The target was the bacterial S23 ribosomal protein.

Target sequence: MNYFKELKVWQKAIDLVTDTYLKSMTFPKEEIYGLTSQIRRSAVSVPSNIAEGCGRKSNKDFSNFLGIALGSAFEFETQLIICKNIDYINAIDFQKLEEEVHYIQNMIIKLQSTL

Starting minibinder sequence: GKPVEEMTDRELREAIRDRFDEAYDEKAEDEDPYGENAVEIFKELFAEAWEDVPEDLLEEWLRRNR

Structure prediction before any mutation:
């Protein structure tokens, strides 16, 4: 059974991926292999590393993969800020996505603290 | 169900999410989610699953969010 799908942090990370793919559809076509692919990759790395950690036998390994997921969430936020600064994302959509990724960052940190 | 144009914004977003999840689960069925290459496999499967989301859902979302 893939119990990682029942983790709230993983579910929220999939929401972030979905919202990122949707918003980046509006980015200029020139960015397909630039910012569009970069921000999508960062978003996808978050739930991917959470799931990878769930497959590990020890809490130490799990915590290490949560650390990688957290780093991806910070990279995503950096790329999100760049997209806002060059007007690819308006202030309202930026605030929504930033709140989503902050919620995920905090959930990862909280989950790590229990390990 | 409901025609796409009659969906609320929330219903449309959830429909897109549900179809993405369904496509991802189907593509991941043959993969080991805990294998050594799982992270890279997940990254590829997300991109492939996105392509399977019905275009009428995505086109309506774009129309509302342009």
């Amino acid at each position: 059974m893939n119990y990682f799908k029942e983790l709230k942090v993983w579910q929220k990370a999939i929401d972030l991926v979905t919202d990122t793919y949707l918003k980046s559809m509006t980015f200029p076509k020139e960015e397909i292999y630039g910012l569009t692919s970069q921000i999508r990759r960062s978003a996808v790395s978050v739930p991917s590393n959470i799931a990878e950690g769930c497959g590990r036998k020890s809490n130490k390994d799990f915590s290490n993969f949560l650390g990688i997921a957290l780093g991806s969430a910070f990279e995503f936020e950096t790329q999100l800020i760049i997209c806002k600064n060059i007007d690819y994302i308006n202030a309202i959509d930026f605030q929504k996505l930033e709140e989503e990724v902050h919620y995920i960052q905090n959930m990862i940190i909280k989950l790590q603290s229990t390990l | 169900g409901k025609p796409v144009e009659e969906m609320t914004d929330r219903e449309l977003r959830e429909a897109i999410r549900d179809r993405f999840d369904e496509a991802y689960d189907e593509k991941a069925e043959d993969e080991d989610p805990y294998g050594e290459n799982a992270v890279e496999i997940f990254k590829e499967l997300f991109a492939e699953a996105w392509e399977d989301v019905p275009e009428d859902l995505l086109e309506e979302w774009l129309r509302r969010n342009r």

All structures and binding effects described here were computed, and would need confirmation by experiment.

## Design 1: R13V and V39I

In the binder's first helix, Arg13 formed a salt bridge with target Asp19 and a hydrogen bond to the backbone of target Asp15. Val39, in the second helix, lay against target Ser48, Asn49 and Glu52. Predicted binding by the R13V/V39I variant trailed that of the starting sequence, which remained the working design. No reliable complex was obtained. Losing the arginine's polar contacts was a plausible cause, although the replacements were not separated.

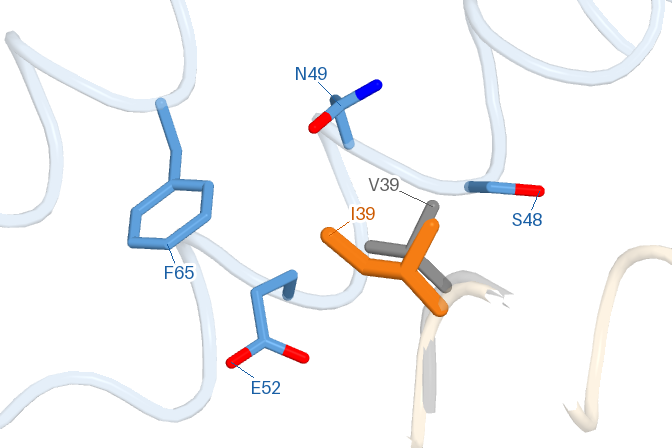
V39I is shown with the old side chain gray, the new one orange, and target Ser48, Asn49, Glu52 and Phe65 blue. Only one of the repeated predictions is pictured each time, with dashes for its possible hydrogen bonds; the text counts only contacts that most of the models share.

## Design 2: W61H

Trp61, in the binder's third helix, rested on target Leu22 and Thr26. The computed reading of W61H was a probable loss in affinity, and tryptophan was kept. The binding geometry was uncertain, but the smaller, more polar histidine may have covered the leucine less well.

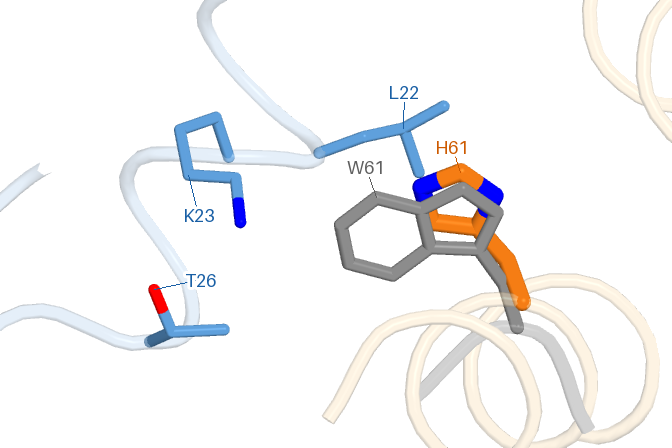
W61H is shown with target Leu22, Lys23 and Thr26.

## Design 3: G35A

Gly35, in the loop between the binder's first two helices, only grazed target Glu52. Introduced into the binder, G35A improved the predicted affinity and entered the working design. Alanine made the same marginal contact, while binder Glu40 gained a salt bridge with target Arg41. The benefit may have been indirect, since alanine restricts backbone flexibility.

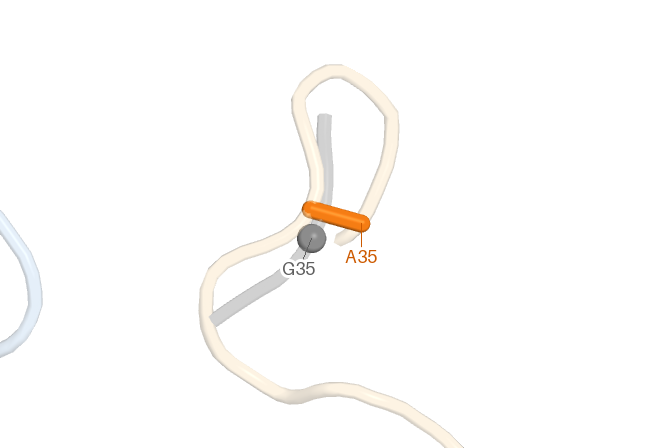
G35A is shown with no target residue near enough to draw.

## Design 4: F20V, L58V and L62F

Binder Phe20, in the first helix, contacted target Val17, while Leu58 and Leu62, in the third, met target Met25. In brief, the prediction for F20V/L58V/L62F was far worse, and the set was discarded. No dependable arrangement emerged. The valines may have left gaps, or the phenylalanine may have crowded the methionine.

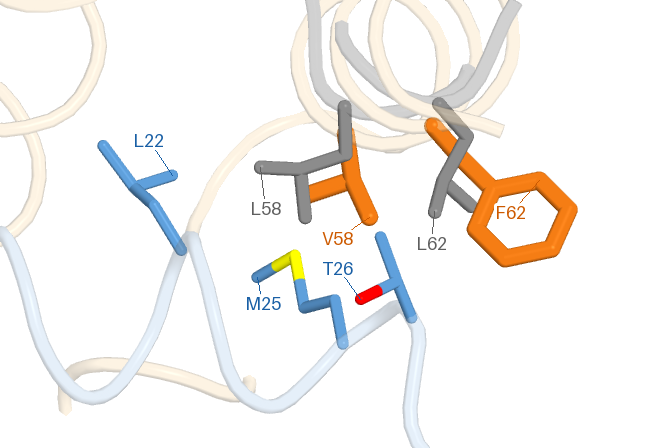
L62F and L58V are shown with target Leu22, Met25 and Thr26.

## Design 5: F42D and A47W

In the binder's second helix, Phe42 lay against target Ser48 and Ala47 brushed target Tyr21. The effect of F42D with A47W was to lower predicted affinity, and neither was retained. Asp42 hydrogen-bonded to target Ser48 and Trp47 reached target Ser37 and Arg40, but binder Glu40 lost its salt bridge. The new contacts perhaps failed to repay the cost of partly burying a carboxylate.

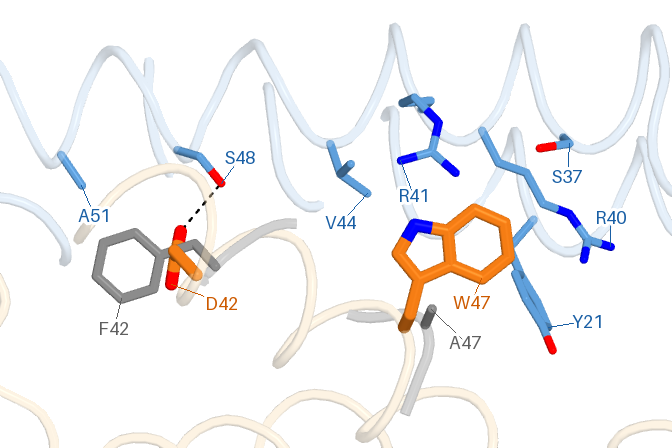
A47W and F42D are shown with target residues including Tyr21, Ser37, Arg40 and Ser48.

## Design 6: F20R, Y34F and K43R

Binder Phe20 touched target Val17, loop residue Tyr34 met target Gly55, and second-helix Lys43 lay along target Arg41, Val44 and Ser45. Modelled binding by the F20R/Y34F/K43R variant fell short of the working design, which stood. Arg20 hydrogen-bonded to target Thr18, Phe34 kept the glycine contact, and Arg43 packed only against target Val44. Binder Arg17 and Glu40 lost salt bridges. A charge at the nonpolar site of position 20 was one possible liability.

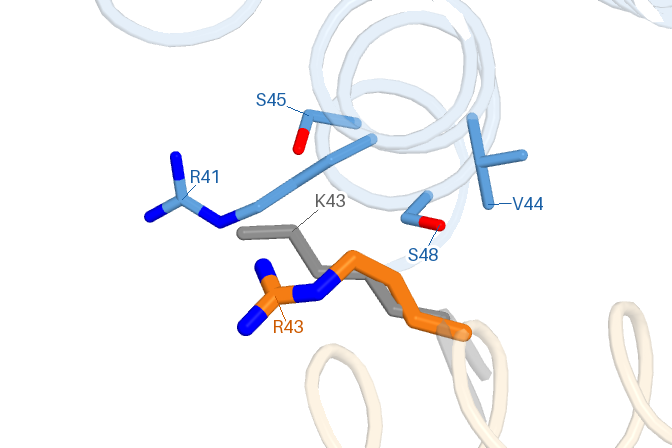
K43R is shown with target Arg41, Val44, Ser45 and Ser48.

## Design 7: L62K

Binder Leu62 sat against target Met25. The calculations read L62K as a probable large loss in affinity, so leucine stayed. Lysine still reached the methionine, but binder Glu40 and Glu44 lost their salt bridges with target Arg41. A charged side chain presumably suited this hydrophobic contact poorly.

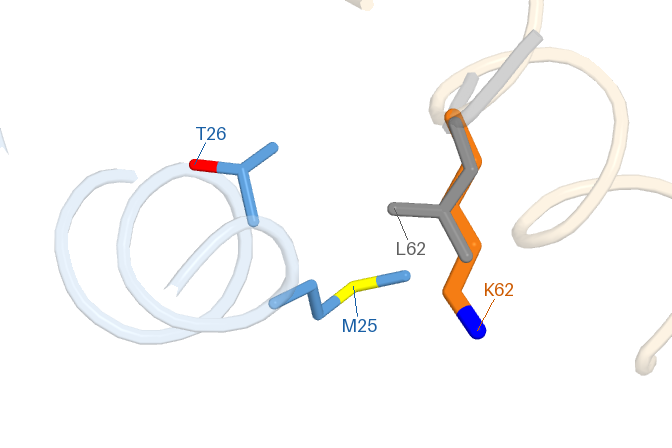
L62K is shown with target Met25 and Thr26.

## Design 8: R17A, V39R and K43R

Arg17, in the binder's first helix, paired with target Asp15 and touched Thr18. Binder Val39 met target Ser48, Asn49 and Glu52, and binder Lys43 met target Arg41, Val44 and Ser45. Introduced together, R17A, V39R and K43R improved the computed affinity, and all were carried forward. Ala17 and Arg39 made only glancing contacts, and Arg43 remained beside the like-charged target Arg41. Binder Arg13 gained contact with target Thr18, but salt bridges from binder positions 17, 40 and 44 disappeared. The contacts did not explain the gain.

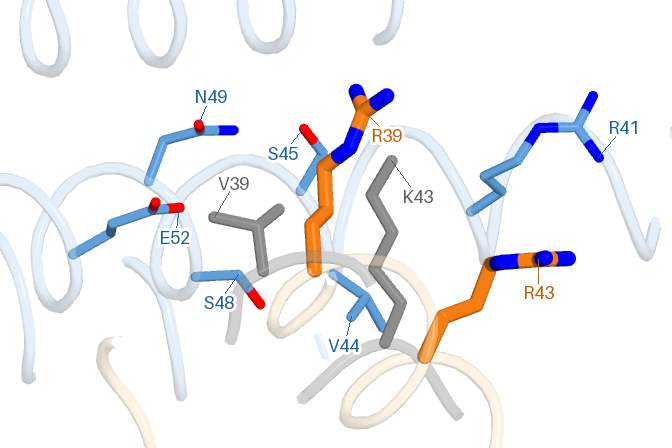
K43R and V39R are shown with target Arg41, Val44, Ser45, Ser48, Asn49 and Glu52.

## Design 9: R43D and W61L

Binder Arg43 lay against target Arg41, and binder Trp61 against target Leu22. Put simply, R43D/W61L was predicted to be far worse, and it was dropped. Asp43 hydrogen-bonded to target Ser48 and Asn49, and Leu61 still met the target leucine. The binder shifted, however, so that its Arg13 lost the hydrogen bond to target Asp15 and its Ile16 left target Leu22. This disturbance may have outweighed the new bonds.

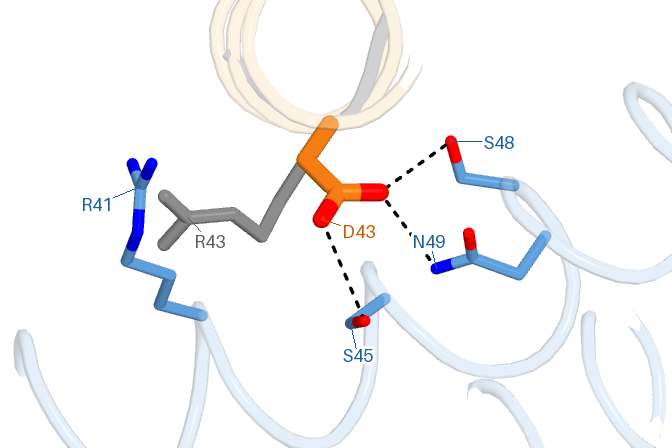
R43D is shown with target Arg41, Ser45, Ser48 and Asn49, the old binder laid onto the new pose.

## Design 10: A35I, F42Y and F46W

Binder Ala35 lightly touched target Glu52, as binder Phe42 did target Val44 and Ser48. Second-helix Phe46 nestled among target Ile14, Val17 and Val44. Together, A35I, F42Y and F46W lowered the expected affinity and were not adopted. Ile35 and Tyr42 held no lasting target contact, and Trp46 lost target Val17, suggesting that the larger ring fitted less well, though its effect was not isolated.

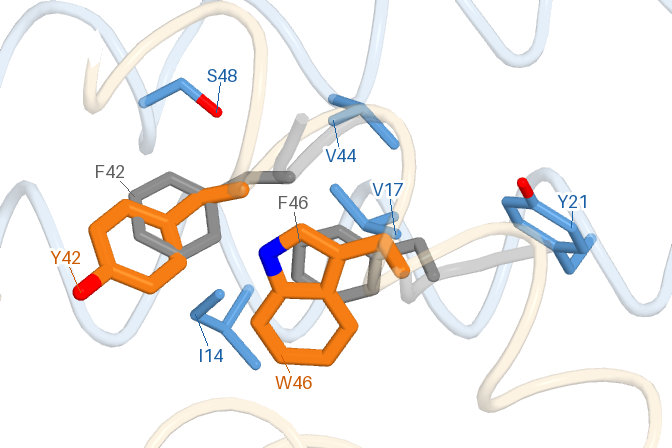
F46W and F42Y are shown with target Ile14, Val17, Tyr21, Val44 and Ser48.

## Design 11: R13N and R39N

Binder Arg13 engaged target Asp15, Thr18 and Asp19, whereas binder Arg39 skimmed target Ser48 and Asn49. Predicted binding by the R13N/R39N variant lagged far behind the working design, and both arginines stayed. Asn39 hydrogen-bonded to target Asn49 and Glu52, but Asn13 merely brushed target Leu22. As in design 1, removing the positive charge beside the target's aspartates was a likely contributor.

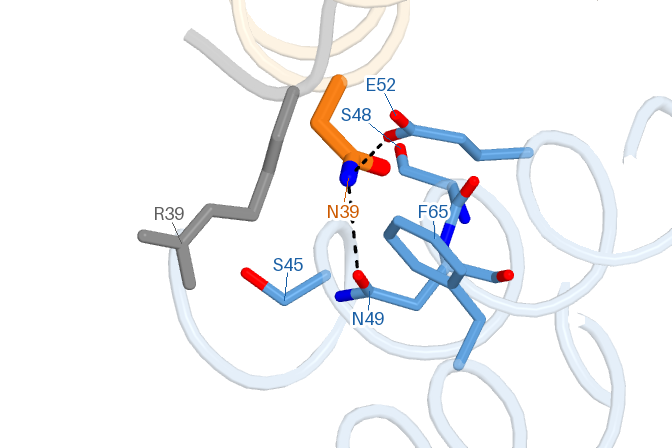
R39N is shown with target Ser45, Ser48, Asn49, Glu52 and Phe65.

## Design 12: F20M

Binder Phe20 now covered target Val17, Thr18 and Tyr21. The modelled verdict on F20M was a probable loss in affinity, and phenylalanine remained. Methionine made no persistent target contact, which suggested that a flexible chain could not substitute for the broad, rigid ring.

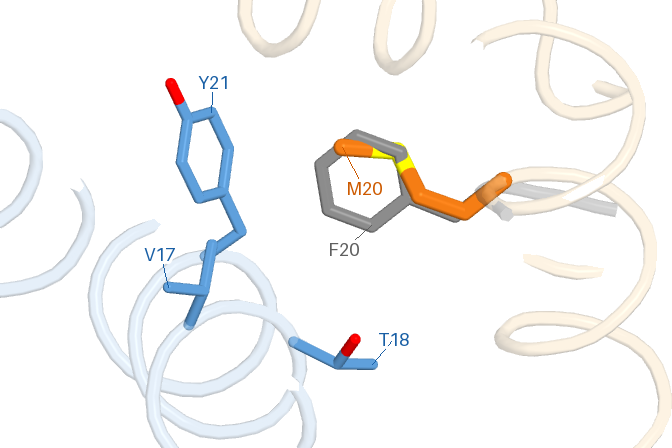
F20M is shown with target Val17, Thr18 and Tyr21.

## Design 13: R43L and F46I

Binder Arg43 adjoined target Arg41, and binder Phe46 contacted target Ile14, Val17 and Val44. In short, R43L/F46I was computed to be far worse, and it was set aside. The binder could not be placed with confidence. Isoleucine may have been too short to span the hydrophobic patch, although R43L could also have contributed.

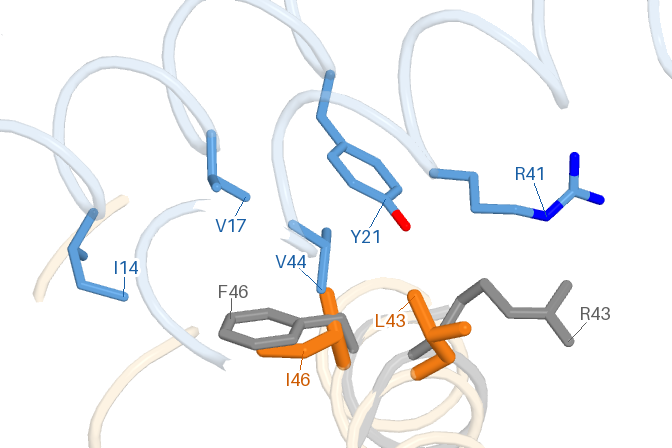
F46I and R43L are shown with target Ile14, Val17, Tyr21, Arg41 and Val44.

## Design 14: N65M

Asn65, near the end of the binder's third helix, scarcely reached target Thr26. N65M sharply lowered the predicted affinity and was not kept. Methionine grazed target Lys23, Thr26 and Asp93, and binder Phe20 lost contact with target Thr18. These small changes did not account for so large an effect.

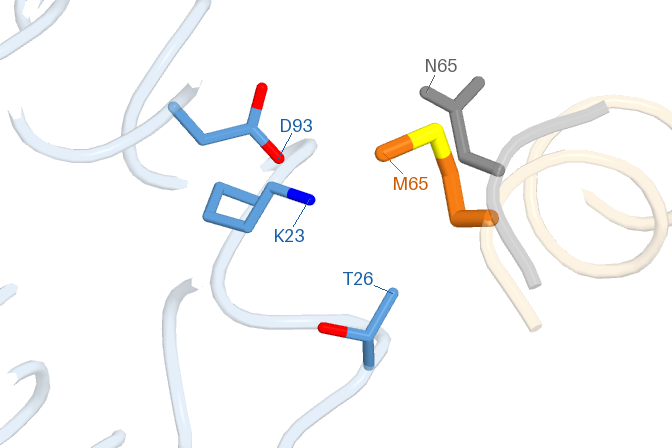
N65M is shown with target Lys23, Thr26 and Asp93.

## Design 15: E31I, N37G and L62R

The binder's loop residues Glu31 and Asn37 had no stable target contacts, while its Leu62 rested on target Met25. The combination of E31I, N37G and L62R greatly reduced the computed affinity and was rejected. No trustworthy structure was available. A charge at position 62 may again have been unfavorable, as with L62K, but the loop replacements could not be excluded.

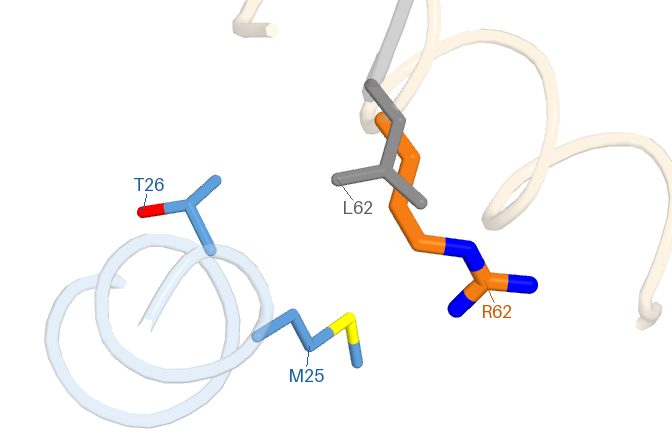
L62R is shown with target Met25 and Thr26.

## Design 16: F20R and A28I

In the binder's first helix, Phe20 lay across target Val17, Thr18 and Tyr21, while Ala28 had no consistent target partner. Expected binding by the F20R/A28I variant trailed that of the working design, which was unchanged. Arg20 hydrogen-bonded to target Thr18, Ile28 remained unengaged, and binder Phe46 lost target Ile14. The hydrogen bond probably compensated poorly for the aromatic packing.

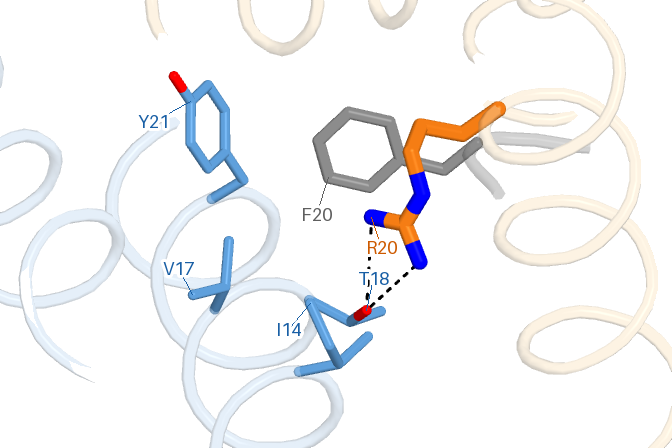
F20R is shown with target Ile14, Val17, Thr18 and Tyr21.

## Design 17: Y34K and R43K

Binder Tyr34 touched target Gly55, and binder Arg43 pressed against target Arg41. The computed reading of Y34K with R43K was a probable gain in affinity, and both joined the working design. Lys34 made no regular target contact. The restored Lys43 lay along target Val44, Ser45 and Ser48, hydrogen-bonding to Ser45, and binder Arg39 reached target Phe65. Relief of repulsion from target Arg41 may have helped, although neither replacement was tested alone.

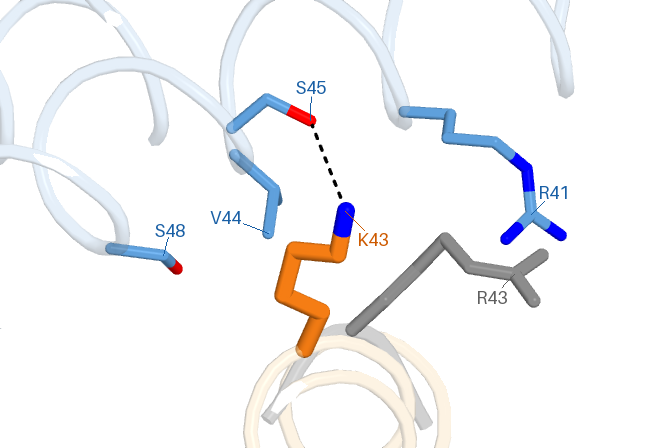
R43K is shown with target Arg41, Val44, Ser45 and Ser48.

## Design 18: D21W

Asp21, in the binder's first helix, made slight contact with target Ile14. Introduced into the binder, D21W severely compromised the predicted affinity and was not retained. Tryptophan settled against target Trp10 and Ile14, while binder Phe46 lost its contact with that isoleucine. The new ring may thus have displaced an existing interaction.

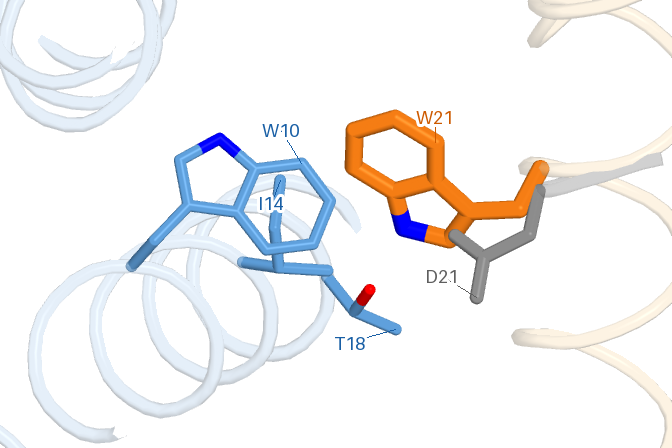
D21W is shown with target Trp10, Ile14 and Thr18.

## The resulting interface

Design 17 was the best overall, with predicted binding far better than that of the starting sequence, from which it differed by R17A, Y34K, G35A and V39R.

Final sequence: GKPVEEMTDRELREAIADRFDEAYDEKAEDEDPKAENAREIFKELFAEAWEDVPEDLLEEWLRRNR

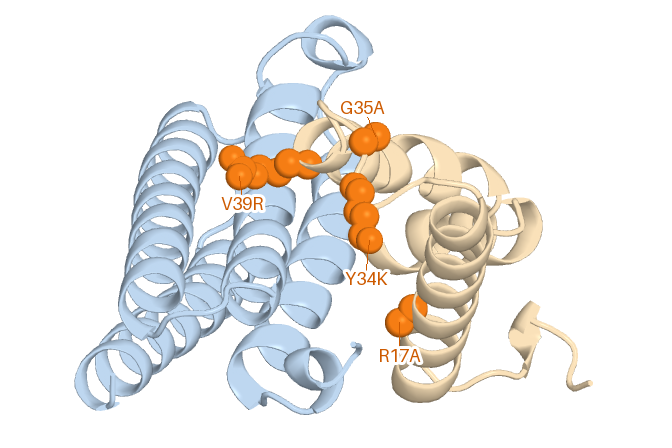
The whole final complex is shown with the target pale blue, the binder pale orange, and side chains that differ from the start as orange spheres.

The predictions favored a hydrophobic center on the binder, with phenylalanine at position 20 against target Val17, Thr18 and Tyr21, and at position 46 against target Ile14, Val17 and Val44. Binder Ile16, Trp50, Leu58, Trp61 and Leu62 extended this nonpolar surface over target Leu22 and Met25. Around it, binder Arg13 paired with target Asp15 and Asp19, and binder Lys43 hydrogen-bonded to target Ser45. Salt bridges from binder Asp25 to target Lys5 and from binder Glu44 to target Arg41 were also modelled, though neither position was varied. Alanine was preferred to glycine at loop position 35.

The predictions disfavored a charge at binder position 62, histidine at 61, methionine at 20 or 65, and tryptophan at 21. Every design that replaced binder Arg13 or Phe46 also fared worse, although each carried other replacements. Overall, they favored preserving the aromatic packing and the arginine beside the target's aspartates over adding hydrogen bonds or bulk at their expense.